Substitutions in a minibinder against dihydrofolate reductase

Target, dihydrofolate reductase from Bacteroidota: MKIILIAAVAKNRVIGKDNQLIWSLSADLKRFKNLTTGHHILMGRKTFESLGRLLPNRTHLVISKSPELQLPEGHFKFSALEEAIIFCNKIGVEKLFVIGGGQVYRESIDLCDELEITEVEANPEGDTFFPEINLDIWKETHRESFPQDEKNEFAYSFVNYKKK

Starting minibinder, 71 residues: QKELGITEDELEDIVIYMFFNGLAGFFSEESLNITQEDFNKIKKIFKAAFPDSVEAYERLYKYLKEKYANQ

This is the structural model for those sequences.
């Protein structure tokens, strides 16, 4: 199974404020859709609540210790990250996308095989941060950079990392 | 429920958009707080990302505003 972390990260490593994104990048929305449709997506409880609704054509895996959280058939809750990974391996999942939030990113990044990072050219205020990417472990394998425009509030780059 | 003729693909685009912009409240009574000016700004960015789903976004917005205004 390939575990892929997908995130949009500012220059100061901010990824959100109050579990919400703090910039608008239309290109990143399209990229997220194209990468994750048809796959399993792993997230924390707060990220799941921020969706407001299930995403079509995806299997939701939610990390939460809350007994009150109930998911419809075909979507799964786990009390720990390791349980979700074991479950996915057992059922033969090929790709698992980690979509946040900050705690799940911190707990999972060393377990991932690839990072799909959108680097946003901004330094916003925020309370949720992405872990530092250790370049002794992670190698940049691809980068595609774009300027700010009418549809994208900041300049950004789509960056791929793989473990060395 | 979506009785508005909105396809699963169109709903997907709307959910992704609302998630990335911190607008999960769009699917609730908080949609009443979205002004026409805000709607137009959101629509422009939404159209850049999901041009084929703009009409569905407009129909859903109108439906939700009406639904919660009548409660």
């Amino acid at each position: 199974m390939k575990i892929i972390l997908i995130a949009a990260v500012a220059k100061n490593r901010v990824i959100g404020k109050d579990n919400q994104l703090i910039w608008s990048l239309s290109a990143d929305l399209k990229r997220f859709k194209n990468l994750t449709t048809g796959h399993h997506i792993l997230m924390g409880r707060k990220t799941f609540e921020s969706l407001g609704r299930l995403l079509p054509n995806r299997t939701h895996l939610v990390i939460s210790k809350s007994p009150e959280l109930q998911l419809p058939e075909g979507h799964f809750k786990f009390s720990a990250l390791e349980e979700a990974i074991i479950f996915c391996n057992k059922i033969g999942v090929e790709k698992l996308f980690v979509i946040g939030g900050g705690q799940v990113y911190r707990e999972s990044i060393d377990l991932c095989d690839e990072l799909e990072i959108t680097e946003v050219e901004a330094n916003p205020e925020g309370d949720t941060f992405f872990p530092e990417i250790n370049l002794d472990i992670w190698k940049e394998t691809h980068r595609e950079s774009f300027p700010q425009d009418e549809k994208n509030e900041f300049a950004y780059s789509f960056v791929n990392y793989k473990k060395k | 429920q979506k009785e508005l003729g909105i396809t699963e693909d169109e709903l997907e685009d709307i959910v992704i958009y609302m998630f990335f912009n911190g607008l999960a409240g769009f699917f609730s009574e908080e949609s009443l707080n979205i002004t026409q000016e805000d709607f137009n700004k959101i629509k422009k960015i939404f159209k850049a990302a999901f041009p084929d789903s703009v009409e569905a976004y407009e129909r859903l917005y109108k439906y939700l505003k009406e639904k919660y205004a009548n409660q």

The site is a hydrophobic patch formed by target Leu29, Phe32, Leu51 and Leu55, bordered by Pro56 and the basic Lys33, Arg53 and Arg58. The binder lays its first helix across the patch, while its fourth helix lies near target Ser26 and Lys151. All structures here are modeled, and every verdict on binding is a prediction drawn from them, not a measurement.

The first design, K2Q/I16W, changes binder Lys2, a loop residue with no lasting target contact, and Ile16, which reaches from the first helix to target Leu29, Phe32, Lys33 and Leu55. It ranks worse than the start, which remains the incumbent. No reliable pose emerges, though tryptophan may be too bulky for the space isoleucine fills.

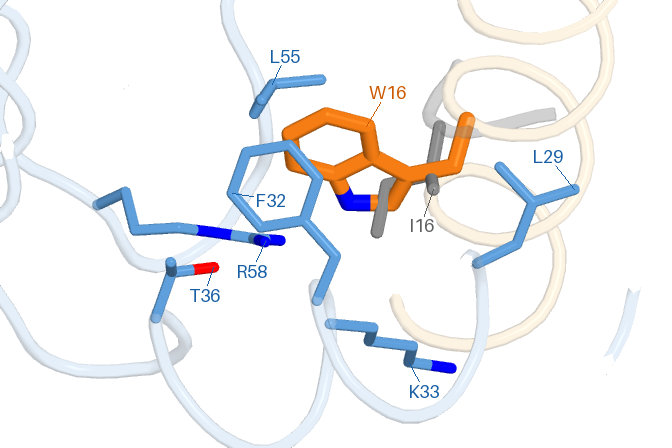
I16W among target Leu29, Phe32, Lys33 and Leu55, with the old side chain gray, the new one orange and target residues blue. Only one of the repeated predictions is pictured each time, with dashes for its possible hydrogen bonds; some don't hold up in repeat predictions, and the text doesn't count them.

E8D shortens binder Glu8, a first-helix residue that grazes target Pro56. The design scores about level with the incumbent and is not kept. Its placement is uncertain, but the tie suggests that the length of this acid matters little.

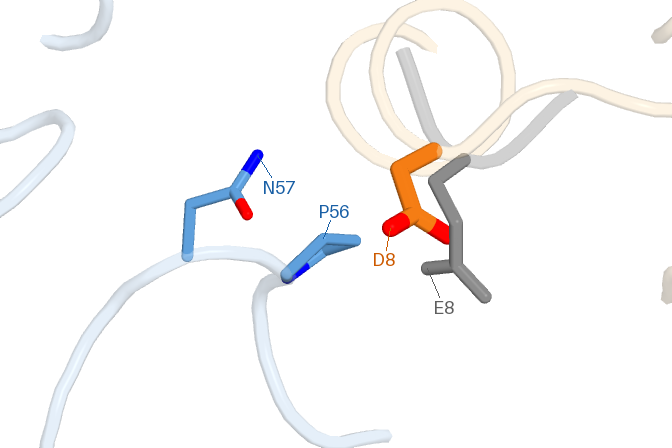
E8D beside target Pro56 and Asn57.

Q1M/E8N replaces the same glutamate along with the binder's N-terminal Gln1, which has no steady partner. This design is predicted to bind far more tightly and becomes the incumbent. Met1 now rests against target Arg53, and Asn8 against Pro56. Methionine may cover the aliphatic stem of the arginine while the compact amide fits the proline ring, but neither substitution can be credited separately.

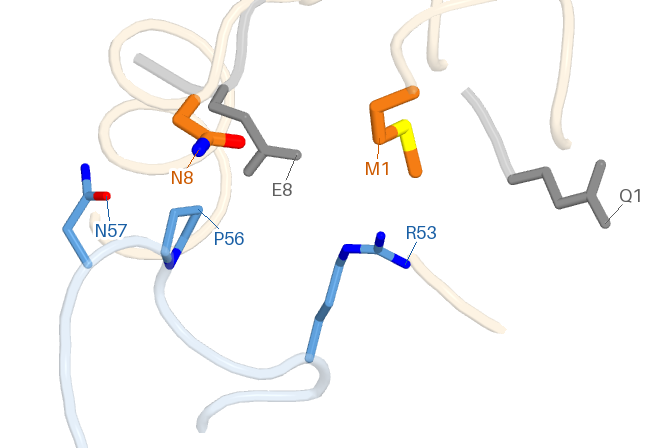
Q1M and E8N with target Arg53, Pro56 and Asn57.

N8W/D9Y puts aromatic rings in the first helix, where binder Asn8 meets target Pro56 and binder Asp9 forms a salt bridge with target Lys33. It scores far below the incumbent and cannot be placed with confidence. Crowding near the proline, loss of the charge pair, or both could be responsible.

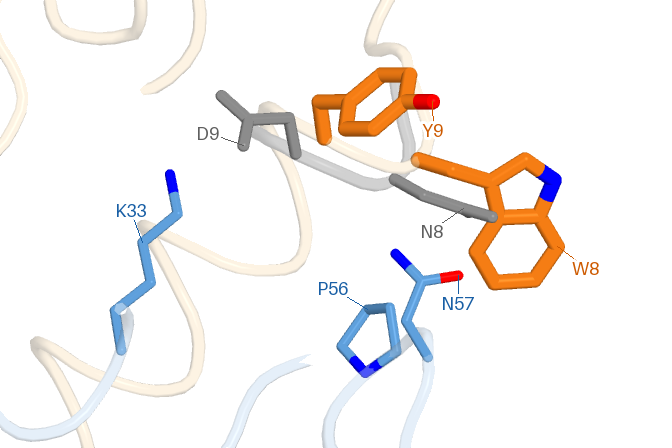
N8W and D9Y near target Lys33, Pro56 and Asn57.

F27V/A48E/F50Y alters binder Phe27, which lies in the second helix against target Gly52 and Arg53; Ala48, which brushes target Ser26, Lys30 and Lys151 from the fourth helix; and Phe50, a loop residue touching target Leu29. The result ranks far worse, with no dependable pose. Valine may be too short to replace the ring, and the added carboxylate or hydroxyl may be costly to bury.

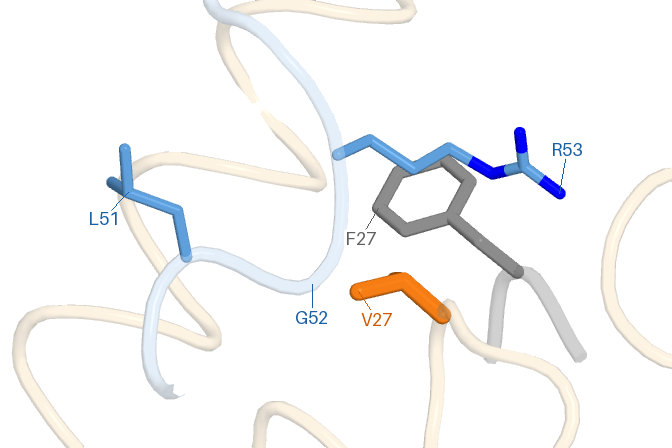
F27V next to target Leu51, Gly52 and Arg53.

V15F/I45Q/F50L changes binder Val15, in the first helix against target Arg53 and Leu55; Ile45, in the fourth helix just reaching target Ser24; and Phe50, on target Leu29. Predicted binding is far weaker. The binder shifts, with Phe15 meeting target Ser50, Leu51 and Leu55. Gln45 touches target Leu21 and makes a backbone hydrogen bond with Ser24, while Leu50 stays on target Leu29. Despite other new contacts, binder Asn8 and Leu11 leave target Pro56, and Asp9 loses its salt bridge. The larger residue at 15 may lever the helix out of its seat.

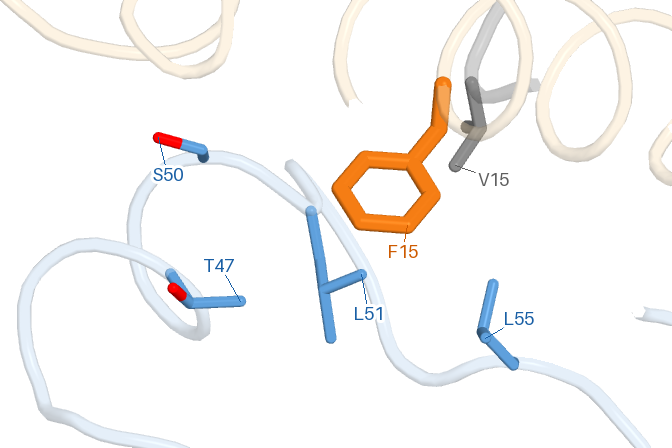
V15F with target Thr47, Ser50, Leu51 and Leu55, the old binder laid onto the new pose.

A48K lengthens binder Ala48, which only skims target Ser26, Lys30 and Lys151. The design scores above the incumbent and replaces it. Lys48 donates a hydrogen bond to the backbone of target Glu150, so the gain probably comes from reaching a loop carbonyl that alanine cannot engage.

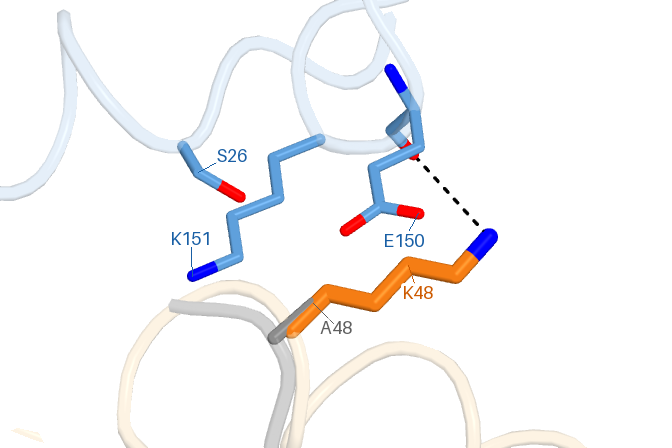
A48K near target Ser26, Glu150 and Lys151.

F20V trims binder Phe20, whose ring extends from the first helix to target Leu29 and Phe32. It is predicted to bind far more weakly. There is no trustworthy pose, but the loss belongs to this substitution alone. Valine likely leaves a gap over the hydrophobic patch, and it is also less comfortable in a helix.

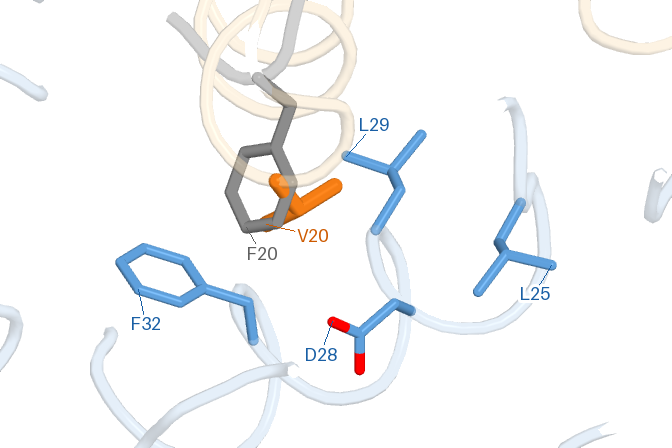
F20V facing target Asp28, Leu29 and Phe32.

E12N/F19L shrinks two first-helix residues. Binder Glu12 lies against target Lys33 and Pro56, hydrogen bonds to Thr37 and Asn57, and forms a salt bridge with Arg58. Binder Phe19 covers target Thr47, Ser50 and Leu51. The pair ranks far worse than the incumbent. Asn12 hydrogen bonds to target Thr37 and Arg58 without the charge pair, and Leu19 retains only target Leu51. Binder Asn8 also loses target Pro56, and Ile16 loses target Leu55. Thinner packing is a plausible cause, though the two substitutions cannot be separated.

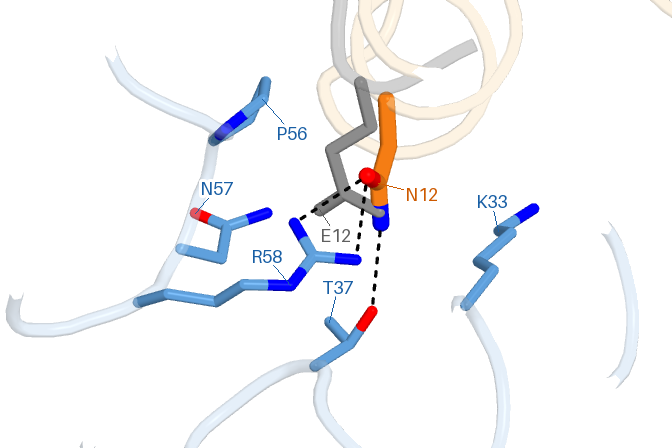
E12N among target Lys33, Thr37, Pro56 and Arg58.

E12Q/I16E/F27Y neutralizes binder Glu12 in that polar network, puts an acid in place of Ile16 on the hydrophobic patch, and adds a hydroxyl to Phe27 beside target Gly52 and Arg53. It scores far below the incumbent. The pose is unresolved, but burying a charge among target Leu29, Phe32 and Leu55 is a likely liability.

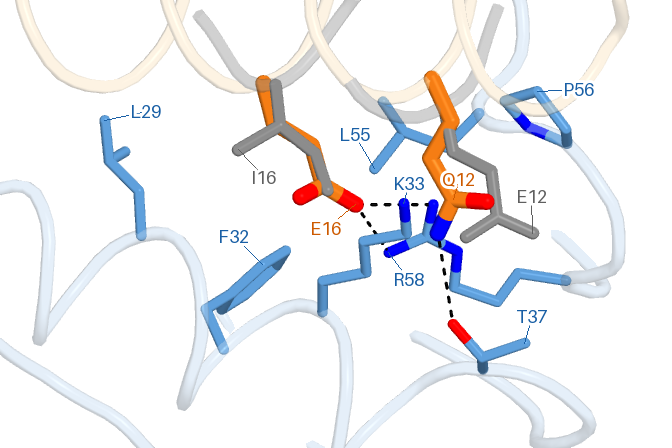
E12Q and I16E with target Leu29, Phe32, Lys33, Leu55 and Arg58.

N8S reduces the size of binder Asn8, which sits on target Pro56. The design ranks worse. Ser8 makes only glancing contact with target Pro56 and Asn57, suggesting that it is too short to pack there.

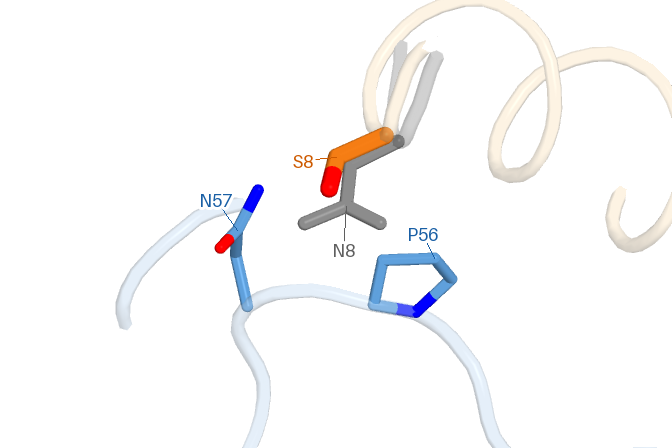
N8S beside target Pro56 and Asn57.

E12S replaces binder Glu12, with its salt bridge to target Arg58 and hydrogen bonds to Thr37 and Asn57. This design is predicted to bind more tightly and is carried forward. Ser12 keeps contact with target Pro56 and hydrogen bonds to Arg58, giving up the rest. The contacts alone do not explain the gain. Perhaps glutamate pays more to shed water and hold still than its interactions return.

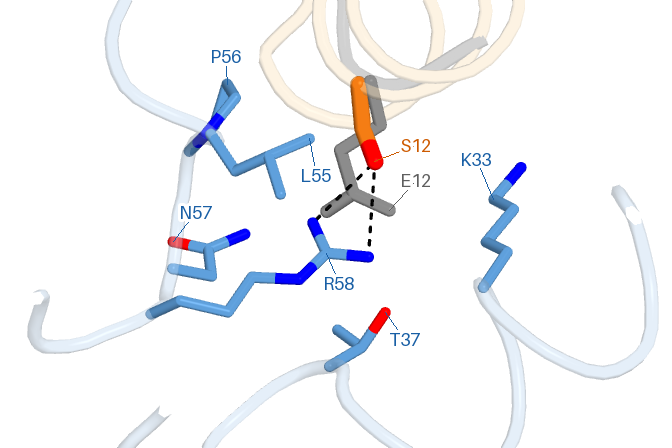
E12S near target Thr37, Pro56, Asn57 and Arg58.

D9A/L11F/I16V changes the first helix where binder Asp9 pairs with target Lys33, Leu11 touches target Arg53 and Pro56, and Ile16 covers the hydrophobic patch. It ranks far worse and yields no credible pose. A lost salt bridge, crowding at 11 and a cavity at 16 are all possible causes.

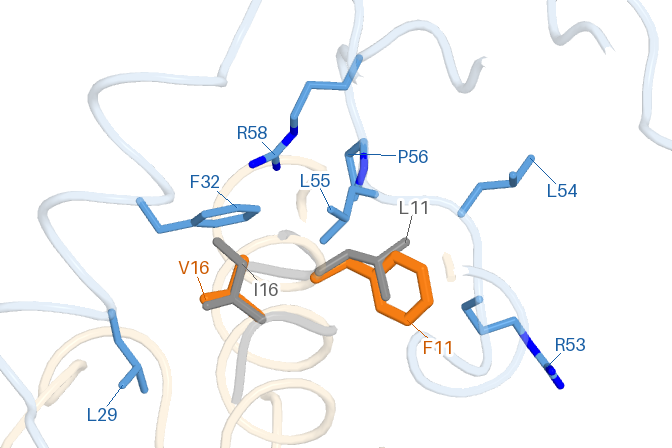
L11F and I16V with target Leu29, Phe32, Arg53, Leu55 and Pro56.

N8D/I45E/Y57L alters binder Asn8 on target Pro56, Ile45 at the edge of target Ser24, and Tyr57, a fifth-helix residue without steady target contact. Scoring above the incumbent, it takes over. The contacts are essentially unchanged and offer no explanation. The added acids may complement the basic rim of the site, but an effect of Leu57 on the binder's own fold cannot be excluded.

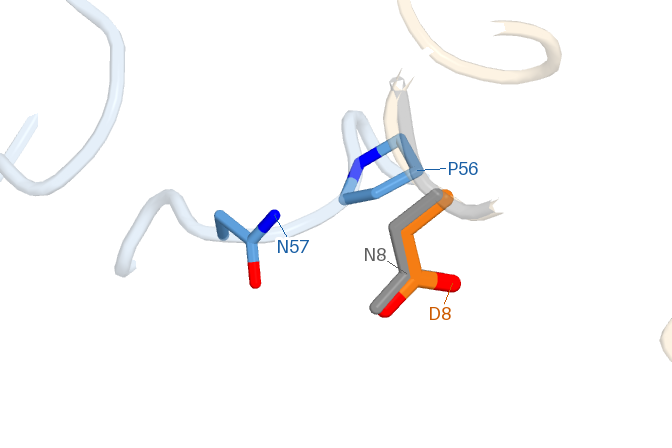
N8D next to target Pro56 and Asn57.

S12E/F50V restores glutamate where binder Ser12 meets target Pro56 and Arg58, and shrinks Phe50 on target Leu29. The design is predicted to bind far more weakly. Glu12 regains its salt bridge and Val50 still touches target Leu29, but binder Lys48 and Ala49 lose their packing against target Lys151 and Ser26, respectively. Glutamate at 12 has already ranked below serine, and removing the ring may add to the cost by loosening the end of the fourth helix.

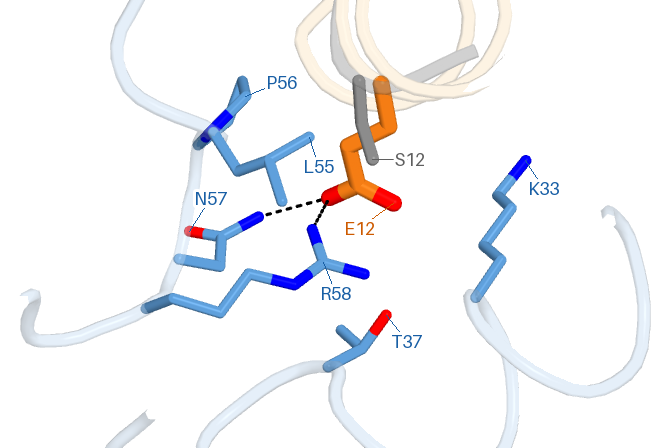
S12E among target Lys33, Pro56, Asn57 and Arg58.

K48N replaces binder Lys48, which hydrogen bonds to the backbone of target Glu150 and leans on Lys151. The ranking is about unchanged, and the incumbent stays. Asn48 keeps the contact with target Lys151 but not the hydrogen bond, while binder Phe50 picks up target Lys30, which may compensate.

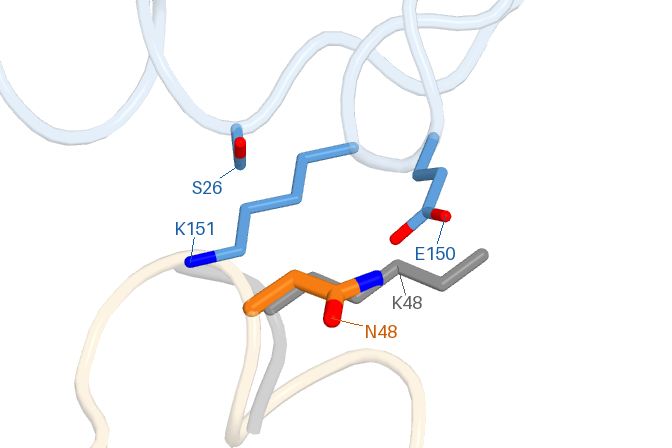
K48N near target Ser26, Glu150 and Lys151.

The best design overall carries Q1M/E8D/E12S/I45E/A48K/Y57L relative to the start. It is predicted to bind far more tightly than the start, and its interface is modeled with confidence.

Final sequence: MKELGITDDELSDIVIYMFFNGLAGFFSEESLNITQEDFNKIKKEFKKAFPDSVEALERLYKYLKEKYANQ

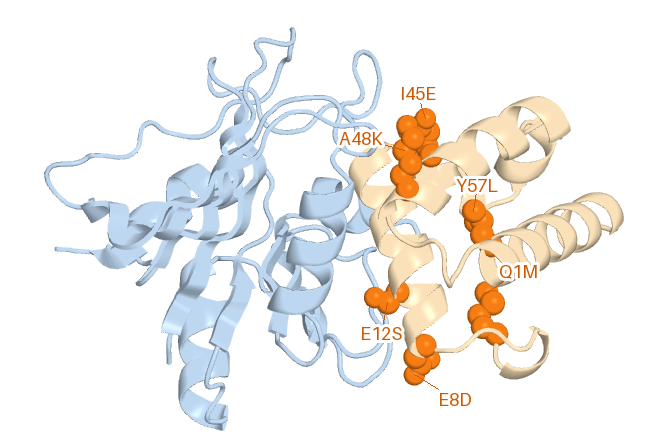
The final complex, with the target pale blue, the binder pale orange and side chains that differ from the start as orange spheres.

The predictions favor a binder that covers the hydrophobic patch with aliphatic Val15 and Ile16 and aromatic Phe19 and Phe20, flanked by Leu11, Phe27 and Phe50. The case for a large side chain is clearest at 20, since the others change only in combinations. Those combinations argue against resizing these residues or making them more polar, particularly Ile16, where designs with a larger, smaller or charged replacement all rank worse.

Around the rim, the favored binder has methionine at 1 against target Arg53, acids at 9 and 13 facing target Lys33, and asparagine or aspartate, rather than serine, at 8 on target Pro56. Serine at 12 ranks above glutamate beside target Arg58, so a salt bridge is not automatically worth keeping. At 48, lysine ranks above alanine and asparagine does about as well as lysine, pointing to a polar side chain long enough to reach the target loop at Glu150 and Lys151.